# Side-chain substitutions in a minibinder for a YbjN domain protein

The target is a bacterial YbjN domain-containing protein.

Target sequence: MRTKEDVEQYLIDLDTDYEVVDEGLYRLIDDVQDVEDIFVHVTGPLVIFSVRLMKVPTHNIEAFYRKLLELNATALVAGAYGIDGNDVMITDTLQLENLDYNEFLASIESLAMAINEHYPMLKKMTAQ

Starting binder sequence: SVMERKIEDAIRRMRTLALIQLRKRGIDDEKGVDEVMERFKEMLREKGPYGVTEDEVRALVKSVMPKLPDAYVEVIVKISMFITDRHLK

Computed backbone of the complex, before any changes:
């Protein structure tokens, strides 16, 4: 059975800088990209991986939201797009109990794949 | 060589990620994934990371796992190409 302490060890094994933002909430520090940092949140039985991708646009919102739904249906290896207030989010949620390092890393990599593949196109939609 | 070790490491990572993501979709076919990854490893050795194409990987996956739904074939293709780009280029 895995605990918050196991996830902290995974963060150490990841060999990237991280910041403890709050109890069970960690920010992965990566200065290479324009996109916000990935967050890891250990809360009860869940480990939630998330990134704030961009602000929701003020126009063309119907086409933009439709695109997010289309991406959810066919274009994500893991996780889902969502809206949190004015922010577009990608979130992947795993059970803490069975979370090993390979699954921990797989979730982070899946978010990275989505950002790499989708961010430029979505950003262009917000500029229209 | 250094490149050969990088290819071995990348293939190991691709296999692990593919197995995890297929199992989430209800598919537990370790033999199929292993065969795909062994053949892709040989393709990388022969053509290099710049010589392999998405269409070749797609054809490879369909050849080894012909009953796999197209959407899941694309999962393996995305994983393979992303890891190749990130770790070998």
């Amino acid at each position: 059975m895995r605990t918050k302490e196991d996830v902290e060890q995974y963060l150490i094994d990841l060999d990237t800088d991280y910041e403890v933002v709050d109890e069970g909430l960690y920010r992965l520090i990566d200065d290479v990209q324009d996109v916000e940092d990935i967050f890891v949140h250990v809360t009860g039985p869940l480990v939630i991986f998330s990134v704030r991708l961009m602000k929701v646009p003020t126009h063309n919102i119907e086409a933009f939201y439709r695109k997010l739904l289309e991406l959810n249906a066919t274009a994500l290896v893991a996780g889902a797009y969502g809206i949190d207030g004015n922010d577009v989010m990608i979130t992947d949620t795993l059970q803490l109990e069975n979370l090993d390092y390979n699954e921990f890393l797989a979730s982070i990599e899946s978010l990275a794949m989505a950002i790499n593949e989708h961010y430029p196109m979505l950003k262009k939609m917000t500029a229209q | 060589s250094v490149m050969e070790r990088k290819i071995e490491d990348a293939i190991r990572r691709m296999r692990t990620l593919a197995l995890i993501q297929l199992r989430k979709r209800g598919i537990d076919d370790e033999k199929g994934v292993d065969e795909v990854m062994e053949r892709f490893k040989e393709m990388l050795r022969e053509k290099g990371p710049y010589g392999v194409t998405e269409d070749e990987v797609r054809a490879l996956v369909k050849s080894v796992m012909p009953k796999l739904p197209d959407a899941y074939v694309e999962v393996i293709v995305k994983i393979s190409m992303f890891i190749t780009d990130r770790h070998l280029k």

All structures and binding effects described here are predicted by computation, not measured in the laboratory.

Step 1. I20L and R25S together rank worse than the parent, the best design so far. In the parent's first helix, Ile20 rests on target Asn102, Glu103 and Ala106, while Arg25 hydrogen-bonds to the backbone of target Leu76 and Val77. Serine is much shorter than arginine, but the variant cannot be placed reliably on the target, so the cause remains uncertain.

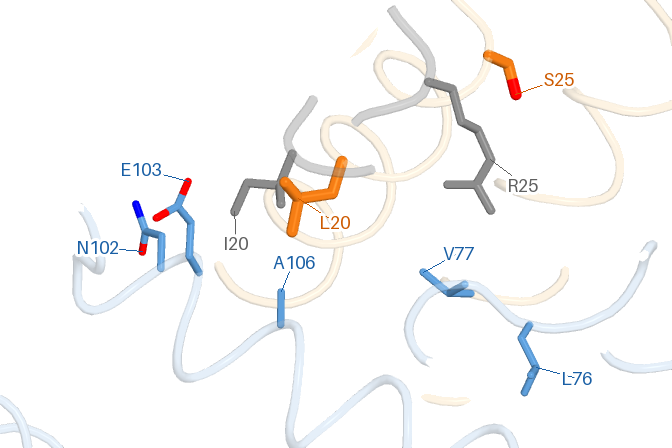
I20L and R25S with target Leu76, Val77, Asn102, Glu103 and Ala106, showing old side chains in gray, new ones in orange and target residues in blue. Dashes in these pictures mark polar contacts in a single prediction; the description keeps to bonds found in a majority of the models.

Step 2. F82Y, in the fourth helix, is predicted to be neutral. Tyrosine lies against target Ala112 and Met113 just as phenylalanine does, suggesting that the shared ring does the work and the hydroxyl adds little. The parent keeps Phe82.

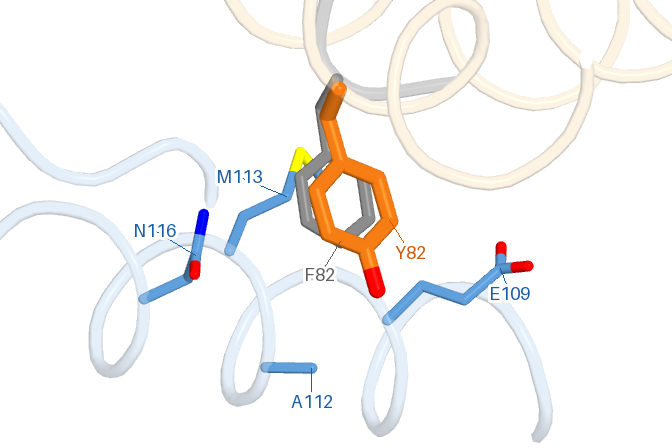
F82Y beside target Ala112, Met113 and Asn116.

Step 3. Combining R13L and I79L leaves the ranking about the same. In the first helix, Leu13 trades arginine's salt bridge to target Glu109 for packing along Leu105, Ala106 and Glu109. In the fourth, Leu79 keeps target Met113 but loses Val77. The binder shifts, forming some contacts and breaking others, which may cancel out. Neither substitution is kept.

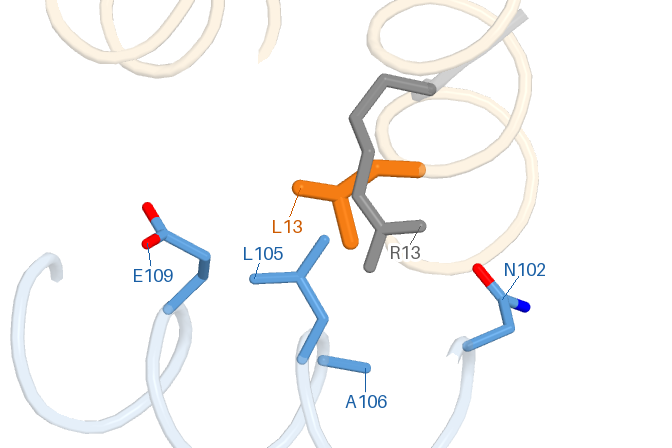
R13L near target Leu105, Ala106 and Glu109.

Step 4. With Q21F, the modelled interaction gets much stronger. Gln21, in the first helix, touches target Val77 and hydrogen-bonds to Ser110. Phenylalanine gives up that bond and spreads over target Thr74, Ala75, Leu76 and Val77, where a helix runs into a loop. This largely nonpolar stretch probably suits a broad hydrophobic ring better than an amide. The binder also resettles: its Leu17 and Ile20 reach target Val77, and its Lys24 bonds to the backbone of Gly79. This design becomes the parent.

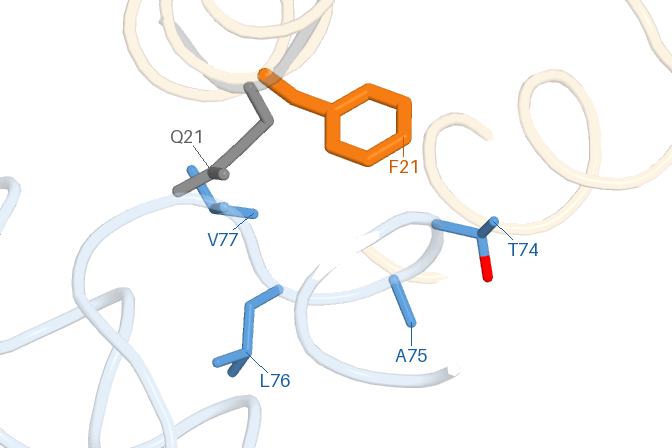
Q21F against target Thr74 to Val77, with the old binder overlaid on the new pose.

Step 5. The pair I20R and T84V makes little difference to the ranking. Where Ile20 leans on target Val77, arginine forms salt bridges with Asp92 and Glu103 and a hydrogen bond to Ser107. Position 84, in the fourth helix, has no lasting contact either way. The cost of stripping water from charged groups may offset the new bonds. The parent is unchanged.

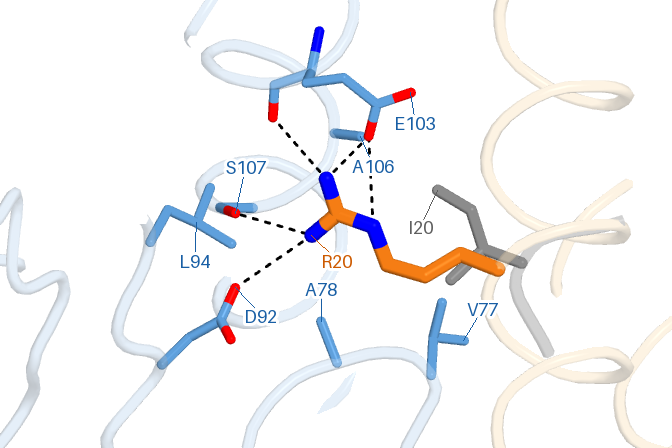
I20R among target Val77, Asp92, Glu103 and Ser107.

Step 6. A variant carrying A71G and F82D is predicted to bind far more weakly. The ring that covers target Ala112, Met113 and Asn116 gives way to a negative charge near Glu117, which probably adds repulsion to lost packing. Gly71 loses alanine's light contact with target Thr74 and may loosen the fourth helix, so the loss cannot be assigned to Asp82 alone.

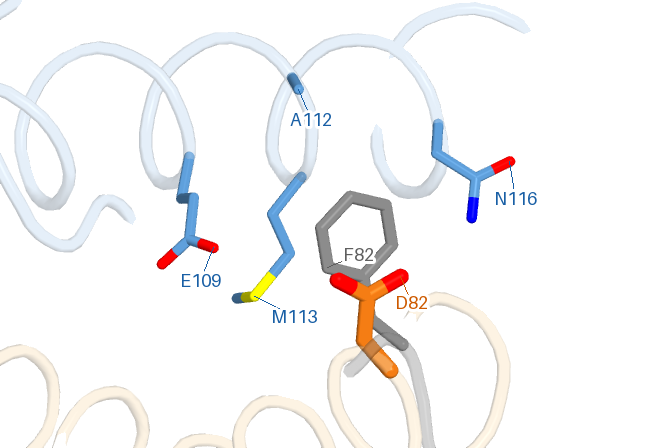
F82D facing target Ala112, Met113 and Asn116.

Step 7. R25E is predicted to be strongly deleterious. The parent's Arg25 lies against target Thr74 and hydrogen-bonds to the backbone of Asn72, Ala73 and Leu76, whereas glutamate only grazes Ala73. Backbone carbonyls exposed at the end of a helix favor a positively charged hydrogen-bond donor, which likely explains why an acid fits so poorly.

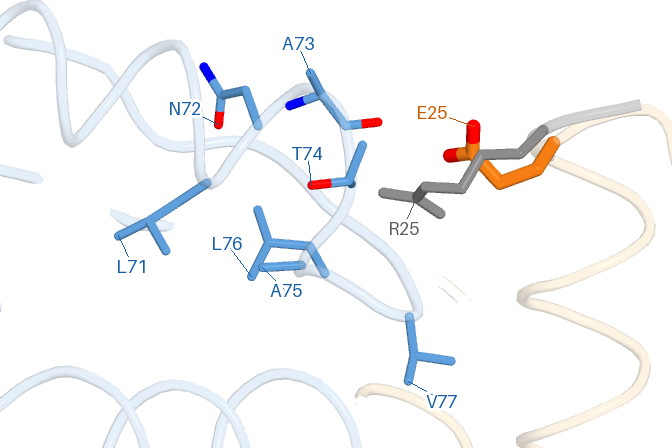
R25E beside target Asn72 to Leu76.

Step 8. The design with T16S and R25K ranks lower. Lysine retains the charge but bonds only to the backbone of target Ala73, and binder Phe21 loses Thr74 and Ala75. Arginine's branched tip seems better able to span this site. Ser16 also gives up threonine's faint contacts with target Asn102 and Ala106, which may contribute.

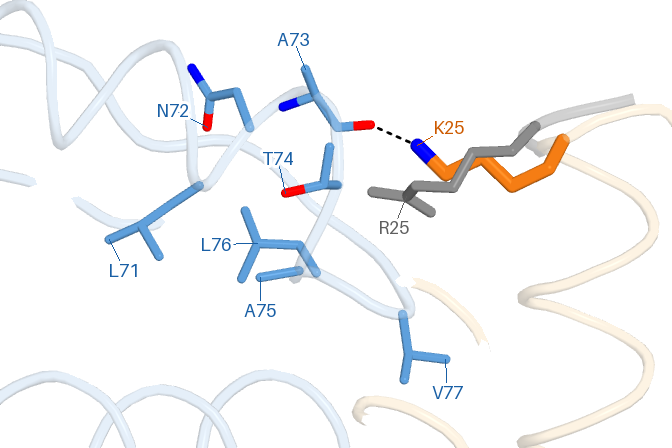
R25K beside target Asn72 to Leu76.

Step 9. When Y72N and I83H are made together in the fourth helix, the modelled interaction gets much weaker. Asn72 loses tyrosine's packing on target Thr74, and the binder's Phe21, Lys24 and Arg25 each lose part of their hold on the same region. His83 stays against target Glu109, like isoleucine, and adds a hydrogen bond. Loosening around Thr74 may outweigh that bond, although the two substitutions are not tested separately.

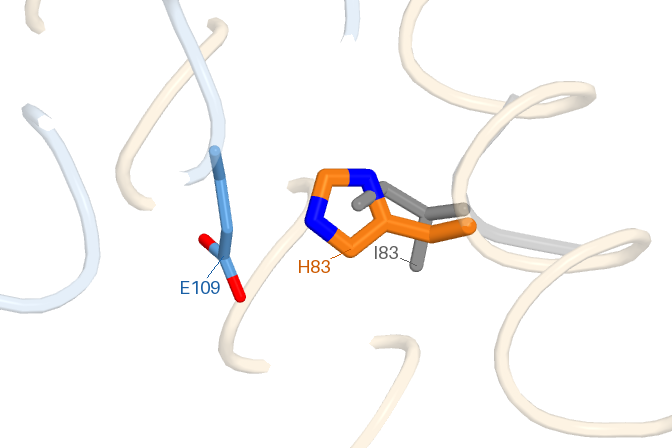
I83H next to target Glu109.

Step 10. A71V has no appreciable effect on the ranking. Valine, like alanine, only brushes target Thr74, so the extra bulk apparently finds nothing to fill. Ala71 stays.

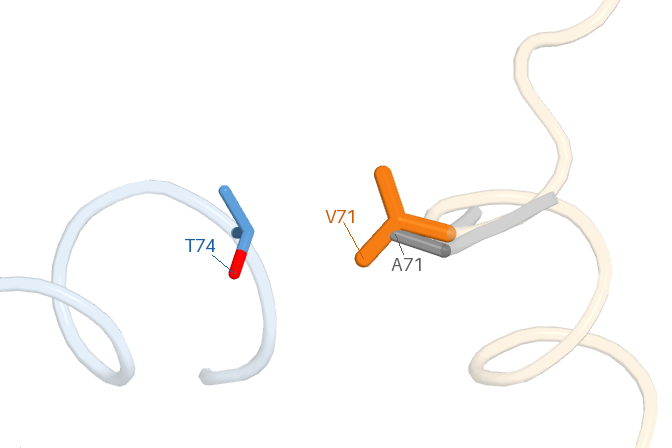
A71V near target Thr74.

Step 11. With K47L and H87Y, the design is predicted to bind more tightly. His87, in the fourth helix, scarcely reaches target Glu109, while the longer tyrosine both packs against it and forms a hydrogen bond. Position 47, in the second helix, has no persistent target contact before or after. Tyr87 is thus the likelier source of the gain, though its effect is not isolated. Both substitutions pass into the new parent.

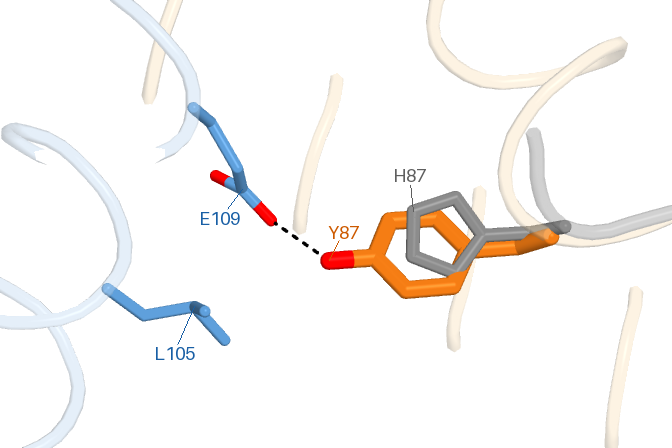
H87Y with target Leu105 and Glu109.

Step 12. F82M ranks far lower. Methionine keeps contact with target Met113 but loses Ala112 and Asn116, and binder Arg13 loses its bond to the backbone of Asn102. Since tyrosine is tolerated in step 2, this surface appears to need a flat, rigid ring and not merely a hydrophobic side chain.

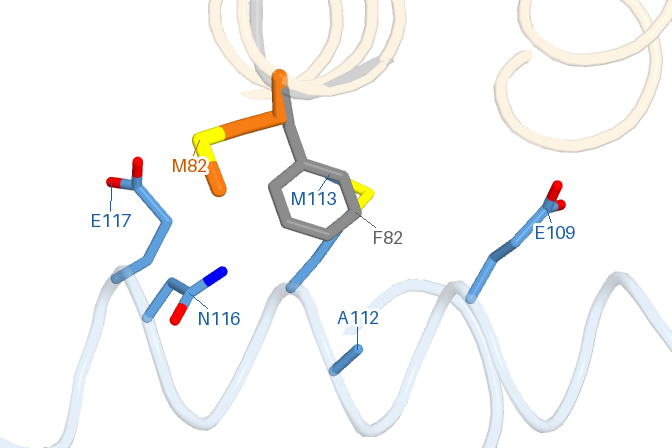
F82M against target Ala112, Met113 and Asn116.

Step 13. Together, L17S and K24N are predicted to be deleterious. Leu17 sits snugly against target Val77, Ala106 and Glu109, which serine hardly reaches. Asn24 keeps lysine's bond to the backbone of target Val77 but not the one to Gly79. Both first-helix side chains become shorter, and either loss of reach could account for the result.

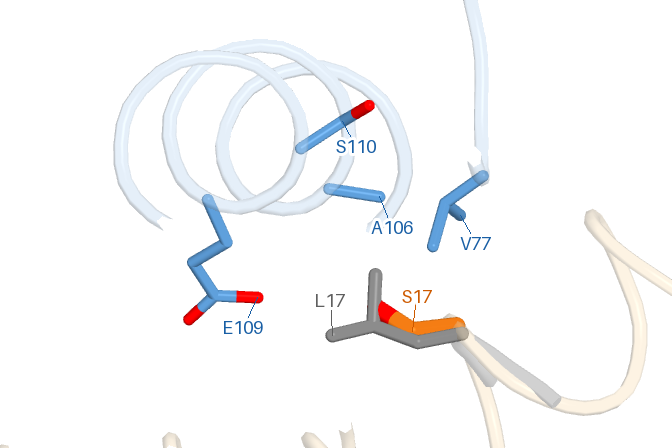
L17S among target Val77, Ala106 and Glu109.

Step 14. The modelled interaction gets weaker with R13N and F21Y. In this parent, Arg13 hydrogen-bonds to target Asn102, lies along Leu105 and forms a salt bridge with Glu109, while asparagine just skims the latter two. Tyr21 preserves the ring's packing and adds a bond to the backbone of target Thr74. The contacts point to position 13 as the likelier cause, leaving the effect of Tyr21 unresolved.

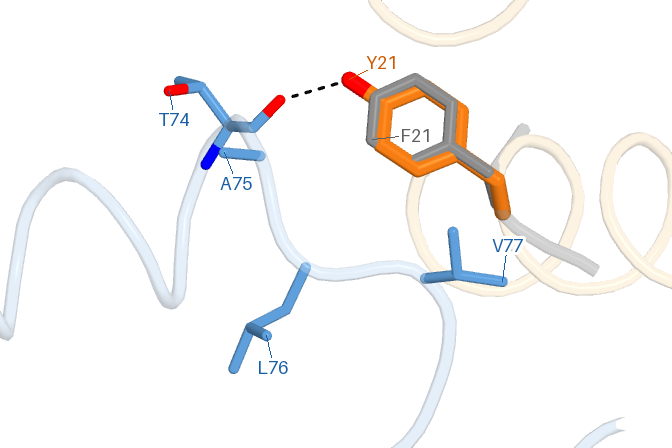
F21Y over target Thr74 to Val77.

Step 15. R13H also ranks worse. Histidine still packs against target Leu105 and Glu109, but the salt bridge and the bonds to Asn102 disappear, probably because it is shorter and mostly uncharged.

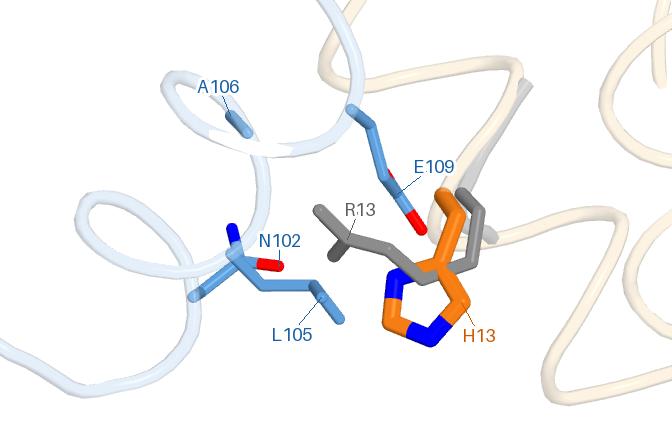
R13H with target Asn102, Leu105 and Glu109.

Step 16. The R13K variant is predicted to bind more weakly. Despite its positive charge, lysine retains only the packing on target Leu105. Linking Asn102 with Glu109 seems to take arginine's broad guanidinium group.

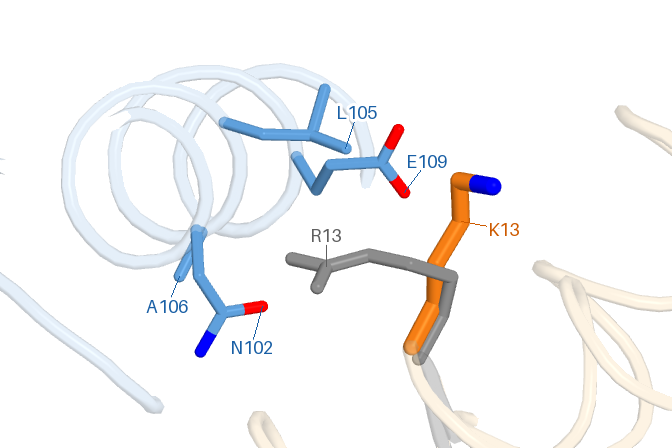
R13K with target Asn102, Leu105 and Glu109.

Step 17. R13Y ranks below the parent. Tyrosine likewise contacts only target Leu105, and binder Lys78 comes away from Glu117. Bulk apparently does not replace arginine's polar bonds in this pose. The neutral result with Leu13 in step 3 comes with a second substitution and an earlier parent, so the preference may depend on context.

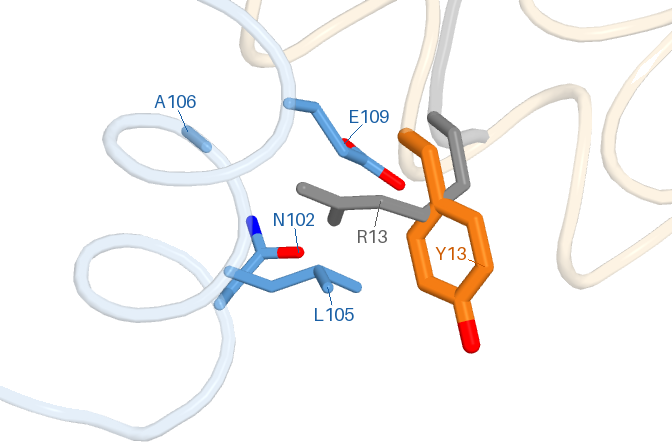
R13Y with target Asn102, Leu105 and Glu109.

The best design overall is the one from step 11. It carries Q21F, K47L and H87Y, ranks far better than the starting binder, and has a confidently predicted interface.

Final binder sequence: SVMERKIEDAIRRMRTLALIFLRKRGIDDEKGVDEVMERFKEMLRELGPYGVTEDEVRALVKSVMPKLPDAYVEVIVKISMFITDRYLK

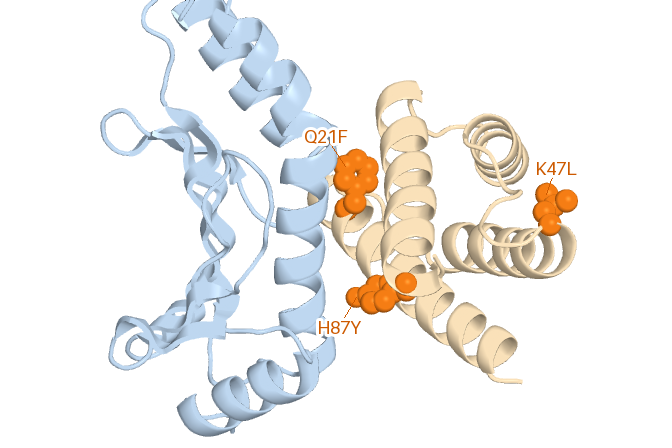
The final complex, with the target in pale blue, the binder in pale orange and side chains that differ from the start as orange spheres.

The predictions favor a binder whose first and fourth helices grip two neighboring parts of this target. At the helix end and loop from target Asn72 to Gly79, they favor an aromatic ring at binder position 21 and arginine at 25 to bond with the backbone. Leu17, Lys24 and Tyr72 support this grip, though each is changed only as part of a pair. Along the target helix from Asn102 to Glu117, they favor arginine at binder position 13, an aromatic ring at 82 over Ala112 and Met113, and probably tyrosine at 87 against Glu109.

The predictions argue against an acid at binder position 25, methionine or aspartate at 82, and replacing Arg13 in the final pose, even with lysine. Positions 20, 71 and 84 appear more tolerant, and extra polar bonds do not by themselves ensure stronger predicted binding.